A flat, mixed surface is a hard thing to recognize. The site considered here lies mostly on the strands of a β-sheet, where greasy, aromatic and charged side chains stand close together, with several arginines in the loops at its edge. A partner must cover the nonpolar patches without stranding the charges beside them. The target is the S-adenosylmethionine decarboxylase proenzyme from Chrysiogenaceae, an enzyme of polyamine synthesis, and the binder is a 63-residue minibinder built from two helices. All structures and binding outcomes described here were computed by a model; none was measured.

Target sequence: MVHALAKHIIVEFYNCNPQIIGDVVLIQQHVEGAITFSTSSIEESFFQPTPENGANGTVITADIRVSIHTWPSHSYAAVDIFTPSNTIDPWLAYDYLKERLEAQYDSATELRRGQIKVGQGSPFQRSFL
Starting binder sequence: MSREEILREIYELSYRSFILAMEYAAIVREAGELSEEDEARLDRIEARIAEINKEIYRLAGQL

Predicted complex (target, then binder):
Amino acid sequence: MVHALAKHIIVEFYNCNPQIIGDVVLIQQHVEGAITFSTSSIEESFFQPTPENGANGTVITADIRVSIHTWPSHSYAAVDIFTPSNTIDPWLAYDYLKERLEAQYDSATELRRGQIKVGQGSPFQRSFL
Amino acid sequence: MSREEILREIYELSYRSFILAMEYAAIVREAGELSEEDEARLDRIEARIAEINKEIYRLAGQL
């Protein structure tokens, strides 16, 4: 298993739609939707409103975990995408959320280092900083 | 632990992992070039995240 390293990205989405990211029910629906490309069923989904009128929550499956925290007053959302498997592409969840949150731009940071990428298809260029 | 207690613990651990990941991203974004000190900080953060993720999936297996 030459490539069996976990993948972990953290994404900051800017200029999101405040009506979307301030709606905890809708945020839960979008985050759950973001992992439907995975073959695993949801093991845990837990979402709650925040004091900043945003949403905070997590969806966990055997294949992928996605956490989100939103600040509607700043049109800002932060998303944490973790997969214990090298065969899962977390950038698919990123693509889905960027669209659904209507983010105008973003900053993404990948936490894994030294991983050999084998057969991973991604439409986006990634940079390691 | 009851199912409800397990879920609450998983949520708290997920939030801790999220905060650590944000700290990681901030270091990488602000550093430009990573010093040896920066690399050591990132290594420690990754180690803490790895421990948290292991515990999350251990707890999830009890549901």

In the starting model, helix 1 of the binder laid F18, A21 and M22 against the target's I10, while its R29 formed a salt bridge with the target's E12. Helix 2 placed N53 and Y57 against F82. This design was the first template; each mutant below was compared with the template of the moment.

The first mutant carried R29→G and L42→Y. Predicted effect: strongly unfavorable for binding. Binder R29, late in helix 1, had paired with target E12 and hydrogen-bonded to S107; L42, in helix 2, had no steady target contact. The mutant could not be placed reliably on the target. Loss of the charge pair may have contributed, but the two replacements were not separated. The template stayed.

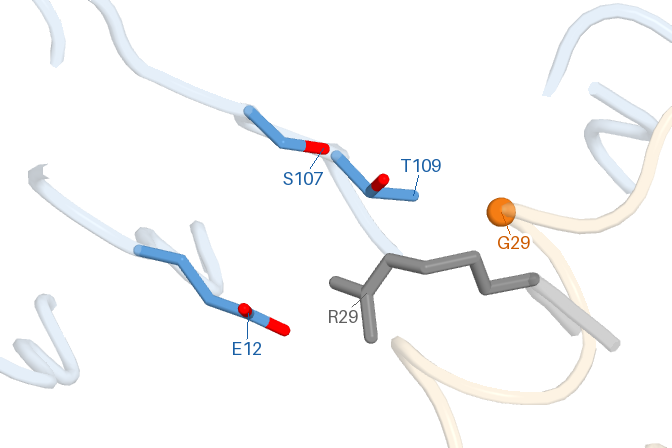
Binder R29→G near target E12, S107 and T109, with the old side chain in gray, the new one in orange and the target in blue. Dashes in these pictures mark polar contacts in a single prediction; the text goes by what most predictions agree on, which may be fewer bonds.

Next came Y15→W, S17→V and A60→L. For this mutant, the interface with the target was predicted to bind better. On helix 1, Y15 had only grazed H69, whereas W15 lay against N56, I68 and H69. V17 gave up the hydrogen bond of S17 to R65 and made only light contacts. Near the end of helix 2, L60 packed against E43 and I60, where A60 had scarcely reached. The added nonpolar surface probably helped, though no single replacement can claim the gain. All three entered the template.

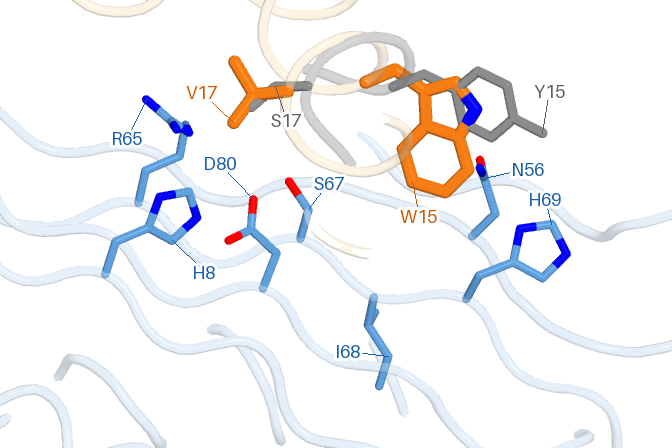
Binder Y15→W and S17→V near target H8, N56, R65, S67, I68, H69 and D80.

The replacements R29→K, I56→Y and L60→N were then combined. For binding to the target, the set was predicted to be highly detrimental. K29 kept the positive charge that had faced E12, yet no dependable complex emerged. In helix 2, I56 had touched I60 and R65 lightly, while L60 had packed on E43 and I60. Putting a polar amide in place of leucine's greasy side chain was a plausible cause, but not an isolated one. The template was unchanged.

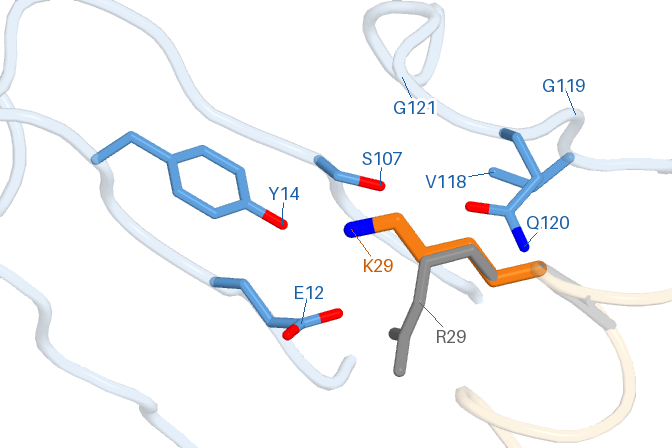
Binder R29→K, laid onto the template's pose, near target E12, Y14, S107 and V118 to G121.

With L7→Y, W15→R and L60→I swapped in, the binder ended up, by prediction, much weaker. L7 had packed on E44 near the start of helix 1, W15 on N56, I68 and H69, and L60 on E43 and I60. No reliable arrangement replaced them. Arginine put a charge where an aromatic ring had covered partly nonpolar surface, which may have hurt; the other two replacements remain possible contributors. The template was kept.

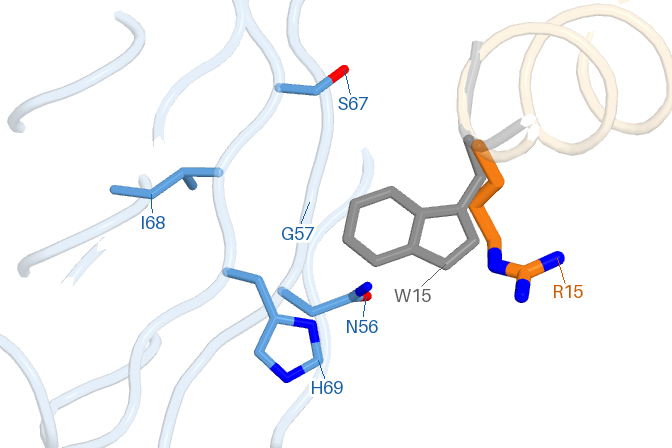
Binder W15→R, laid onto the template's pose, near target N56, G57, S67, I68 and H69.

For the binder carrying Y11→N, E46→N and L63→R, the association with the target was predicted to be about on par with the template. N11, on helix 1, lost the tyrosine's packing on F46 and its hydrogen bonds to Q48 and N56, keeping G57 and gaining a hydrogen bond to T58. On helix 2, N46 hydrogen-bonded to the backbone of R112. At the tail, R63 formed salt bridges with E43 and E44. The whole pose shifted, and W15 moved off N56 and I68 toward W71. New charge pairs may have offset the lost aromatic contact. The template did not change.

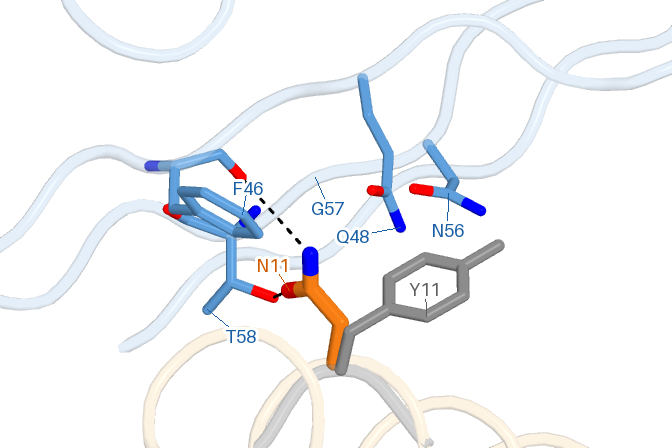
Binder Y11→N, with the old binder laid onto the new pose, near target F46, Q48, N56, G57 and T58.

The mutant S14→T plus E30→M followed. Predicted effect: unfavorable for binding. S14, facing the target from helix 1, had lightly touched T58, R65 and S67; T14 packed on T58 and R65. Position 30 made no steady target contact before or after. Meanwhile I10 of the binder lost I60, Y11 lost T58 and W15 lost N56. The extra bulk at position 14 may have cost more packing nearby than it gained. The template remained in place.

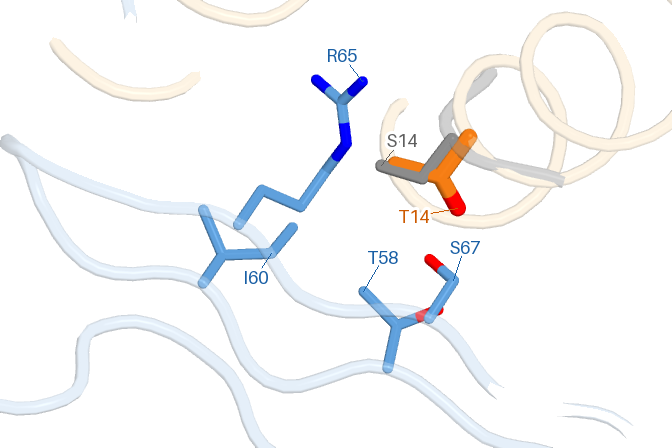
Binder S14→T near target T58, I60, R65 and S67.

Next, V17→A was joined to N53→M. For this mutant, the interface with the target was predicted to bind much worse. A17 still brushed R65 and D80 but no longer H8. In helix 2, N53 had hydrogen-bonded to R65 and packed on F82; M53 packed on both without the hydrogen bond. Losing the amide's polarity beside an arginine is a reasonable suspect, although V17→A also trimmed nonpolar surface. Neither replacement was kept.

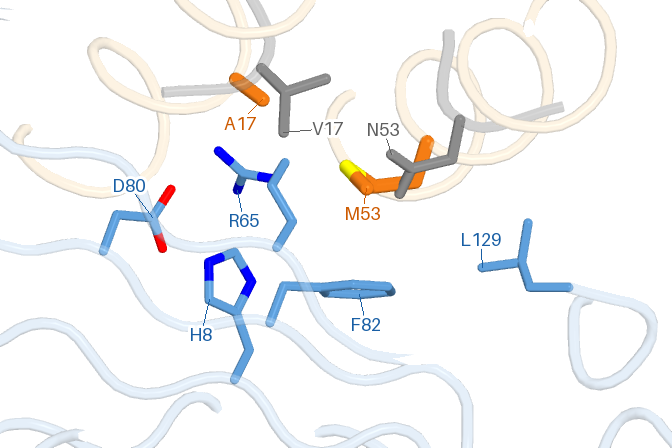
Binder V17→A and N53→M near target H8, R65, D80, F82 and L129.

V17→R and Y24→E were tested together. For binding to the target, this pair was predicted to be severely detrimental. V17 had sat lightly among H8, R65 and D80, and Y24, farther along helix 1, had packed on T109 and L111. No trustworthy pose survived. A positive charge close to R65 may have been unwelcome, but the loss of the Y24 ring could matter as much. The template stood.

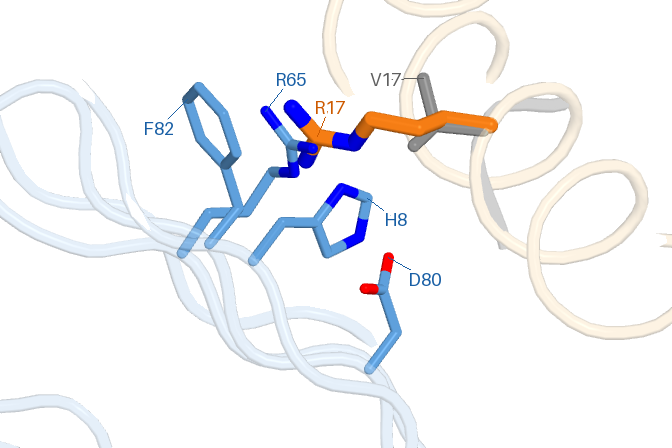
Binder V17→R, laid onto the template's pose, near target H8, R65, D80 and F82.

With R29→G and L60→V swapped in, the binder was predicted to end up binding much like the template. G29 lost the salt bridge to E12, and V60 only skimmed E43, I60, T61 and A62. Elsewhere, N53 gained a hydrogen bond to H8, and Y57 one to the backbone of T61. These polar contacts may have compensated. Losing the R29 charge therefore need not ruin the modelled complex, so it cannot by itself account for the first mutant's failure. The template was retained.

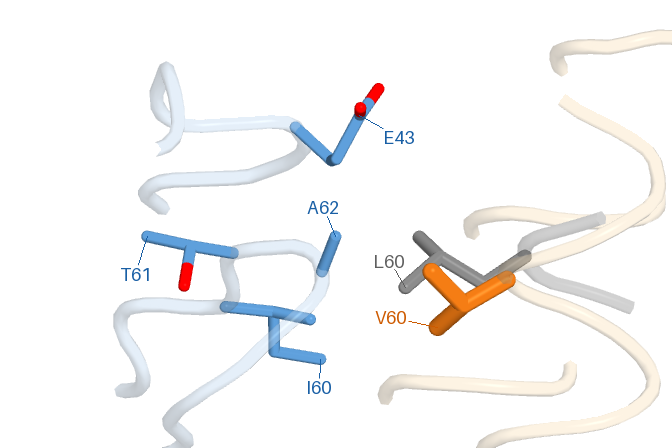
Binder L60→V near target E43, I60, T61 and A62.

For the binder carrying R29→M, E46→G and L63→F, the association with the target was predicted to be strongly disfavored relative to the template. R29 had paired with E12, E46 had lightly touched L111 and R112, and L63 had brushed E43. No dependable pose was found. Since G29 had been tolerated in other company, the missing charge is not a sufficient explanation, and the contacts do not supply a better one. The template was not updated.

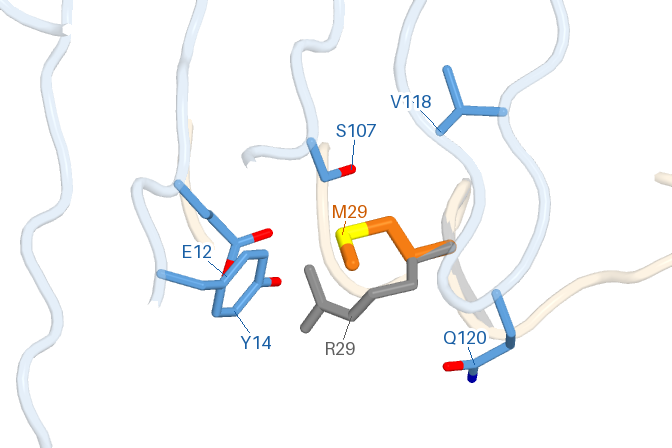
Binder R29→M, laid onto the template's pose, near target E12, Y14, S107, V118 and Q120.

W15→Y and N53→H came next. Predicted effect: highly unfavorable for binding. Y15 kept N56 but lost I68 and H69. H53 preserved the hydrogen bond to R65 and the packing on F82, and added a hydrogen bond to R113. Because position 53 lost no listed contact, the smaller ring at position 15 is the likelier cause, though this was not isolated. W15 and N53 stayed in the template.

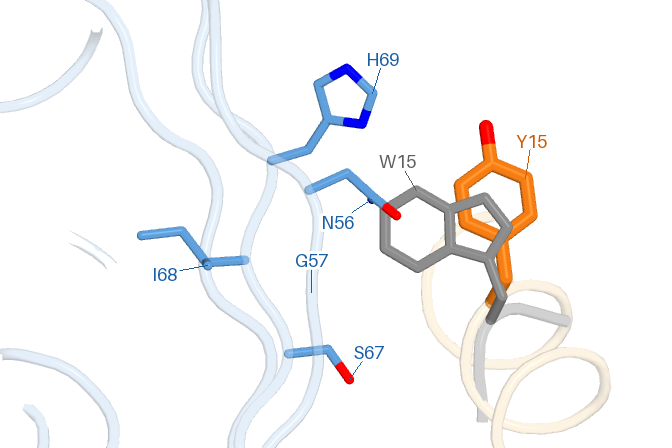
Binder W15→Y near target N56, G57, S67, I68 and H69.

The mutant I10→Y, S14→F and N53→M altered both helices. Its interface with the target was predicted to bind far worse. I10 had packed on I60, S14 had lightly met T58, R65 and S67, and N53 had bonded to R65 while covering F82. No reliable placement remained. A large ring at position 14, amid polar neighbors, may have fitted poorly, but any of the three could have contributed. The template was untouched.

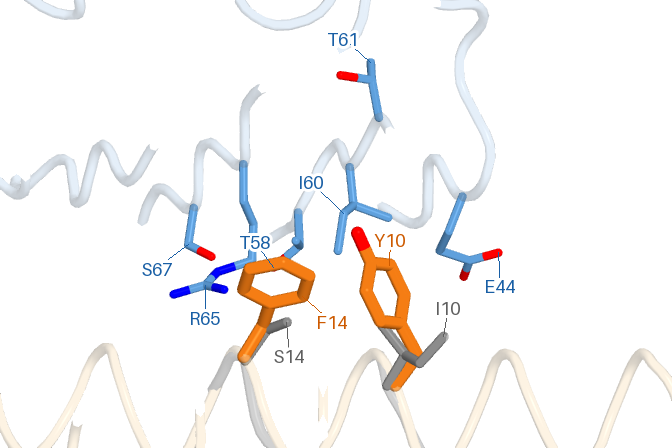
Binder I10→Y and S14→F, laid onto the template's pose, near target E44, T58, I60, T61, R65 and S67.

Y11→F and S14→D were then introduced. For binding to the target, the pair was predicted to be beneficial. F11 kept its packing on F46 and T58 while losing the hydrogen bonds to Q48 and N56. D14 hydrogen-bonded to T58 and S67 and formed a salt bridge with R65. W15 lost N56 and I68, so the gain was not uniform. The new opposite charge facing R65 probably helped, but F11's share is unknown. Both replacements joined the template.

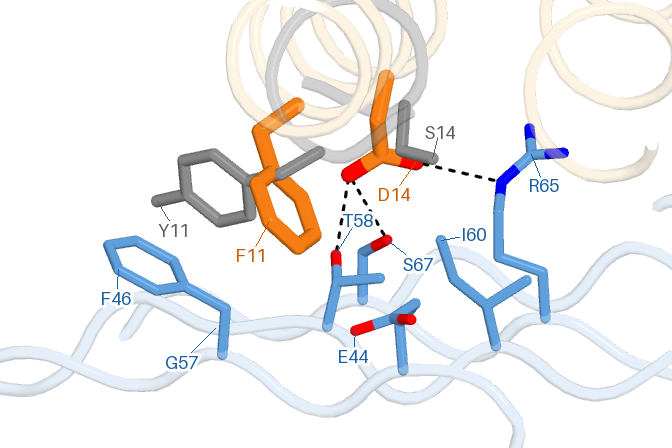
Binder Y11→F and S14→D near target E44, F46, G57, T58, I60, R65 and S67.

With D14→N, E39→W and N53→A swapped in, the binder was predicted to end up far weaker. D14 had held T58, S67 and R65; N53 had held R65 and F82; E39 had no steady target contact. The complex could not be placed with any assurance. N14 removed a charge and A53 an amide, both facing R65, so weaker polar pairing there is a fair inference. The template carried on as before.

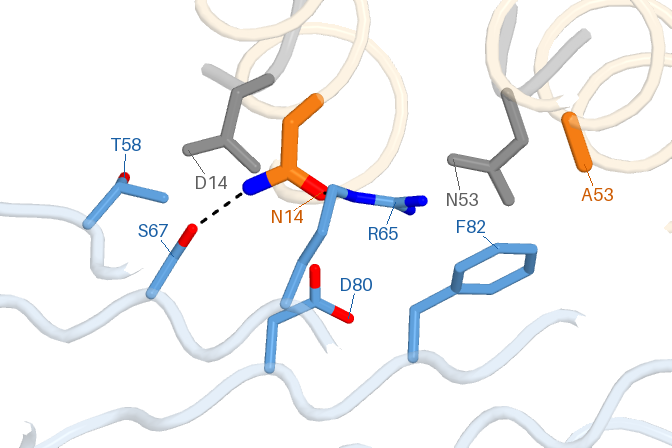
Binder D14→N and N53→A near target T58, R65, S67, D80 and F82.

For the binder carrying D14→S, F18→L and Q62→E, the association with the target was predicted to be favored over the template. S14 surrendered the polar contacts of D14 and simply packed on T58. L18, midway along helix 1, left I10 but covered I68, H69, A78, V79 and D80, a wider patch than F18 had. Position 62 had no steady target contact either way. Leucine's broader nonpolar contact may have outweighed the lost salt bridge, although the replacements were not separated. All three were carried forward.

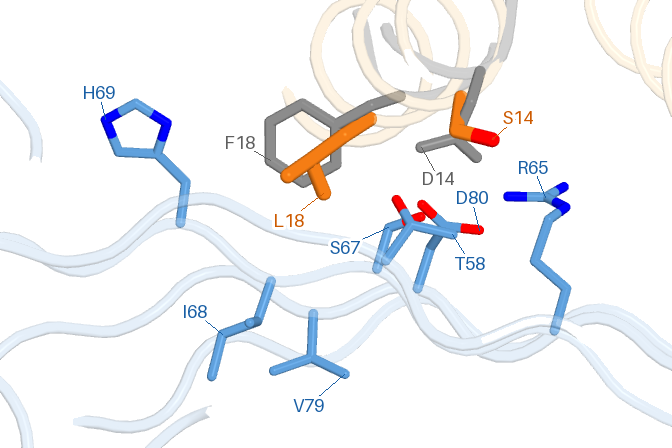
Binder D14→S and F18→L near target T58, R65, S67, I68, H69, V79 and D80.

R3→F, L42→H and L60→V formed the following mutant. Predicted effect: strongly unfavorable for binding. R3, at the start of helix 1, had lightly touched E43 and E44; L42 had no steady target contact; L60 had packed on E43 and I60. No credible pose resulted. V60 had been tolerated alongside G29, so the loss of R3's positive charge near two glutamates is a plausible factor, but an unproven one. The template stood.

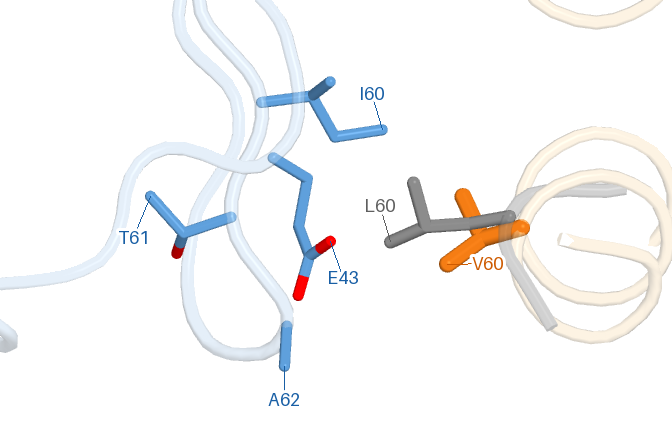
Binder L60→V, laid onto the template's pose, near target E43, I60, T61 and A62.

The best design overall was therefore the mutant that brought in S14, L18 and E62, predicted to bind far better than the starting design.

Final binder sequence: MSREEILREIFELSWRVLILAMEYAAIVREAGELSEEDEARLDRIEARIAEINKEIYRLLGEL

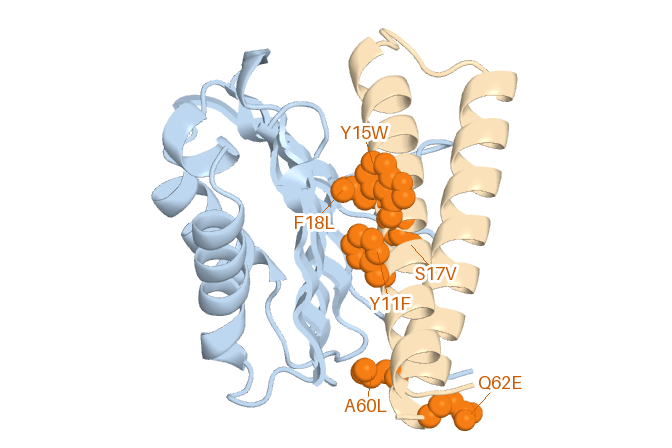
The whole final complex, with the target in pale blue, the binder in pale orange and the side chains that differ from the start as orange spheres.

What the predictions favor for this target is a nonpolar ridge on helix 1, flanked by well-placed polar groups. F11 covers F46, W15 meets H69, and L18 spreads over I68, H69, A78 and V79. Position 15 favors a large aromatic: tyrosine and arginine both appeared in weaker mutants. Position 17 favors modest nonpolar bulk, since alanine and arginine each accompanied large losses. Position 14 is best kept small: serine and aspartate both appeared in improved designs, whereas threonine, asparagine and phenylalanine came with losses.

On helix 2, N53 deserves protection. It hydrogen-bonds to H8 and R65 and packs on F82, and methionine, histidine and alanine all coincided with much weaker predictions. Y57 supports it across I60, A62, F82 and P84. L60 suits the greasy edge by I60; valine there gave mixed results, and asparagine and isoleucine appeared only in failures. At the rim, D43 and E46 pair with R126, and R29 with E12, though the R29 pair seems dispensable in some settings. Nearly all these replacements were tested in company, so each preference is a guide rather than a rule.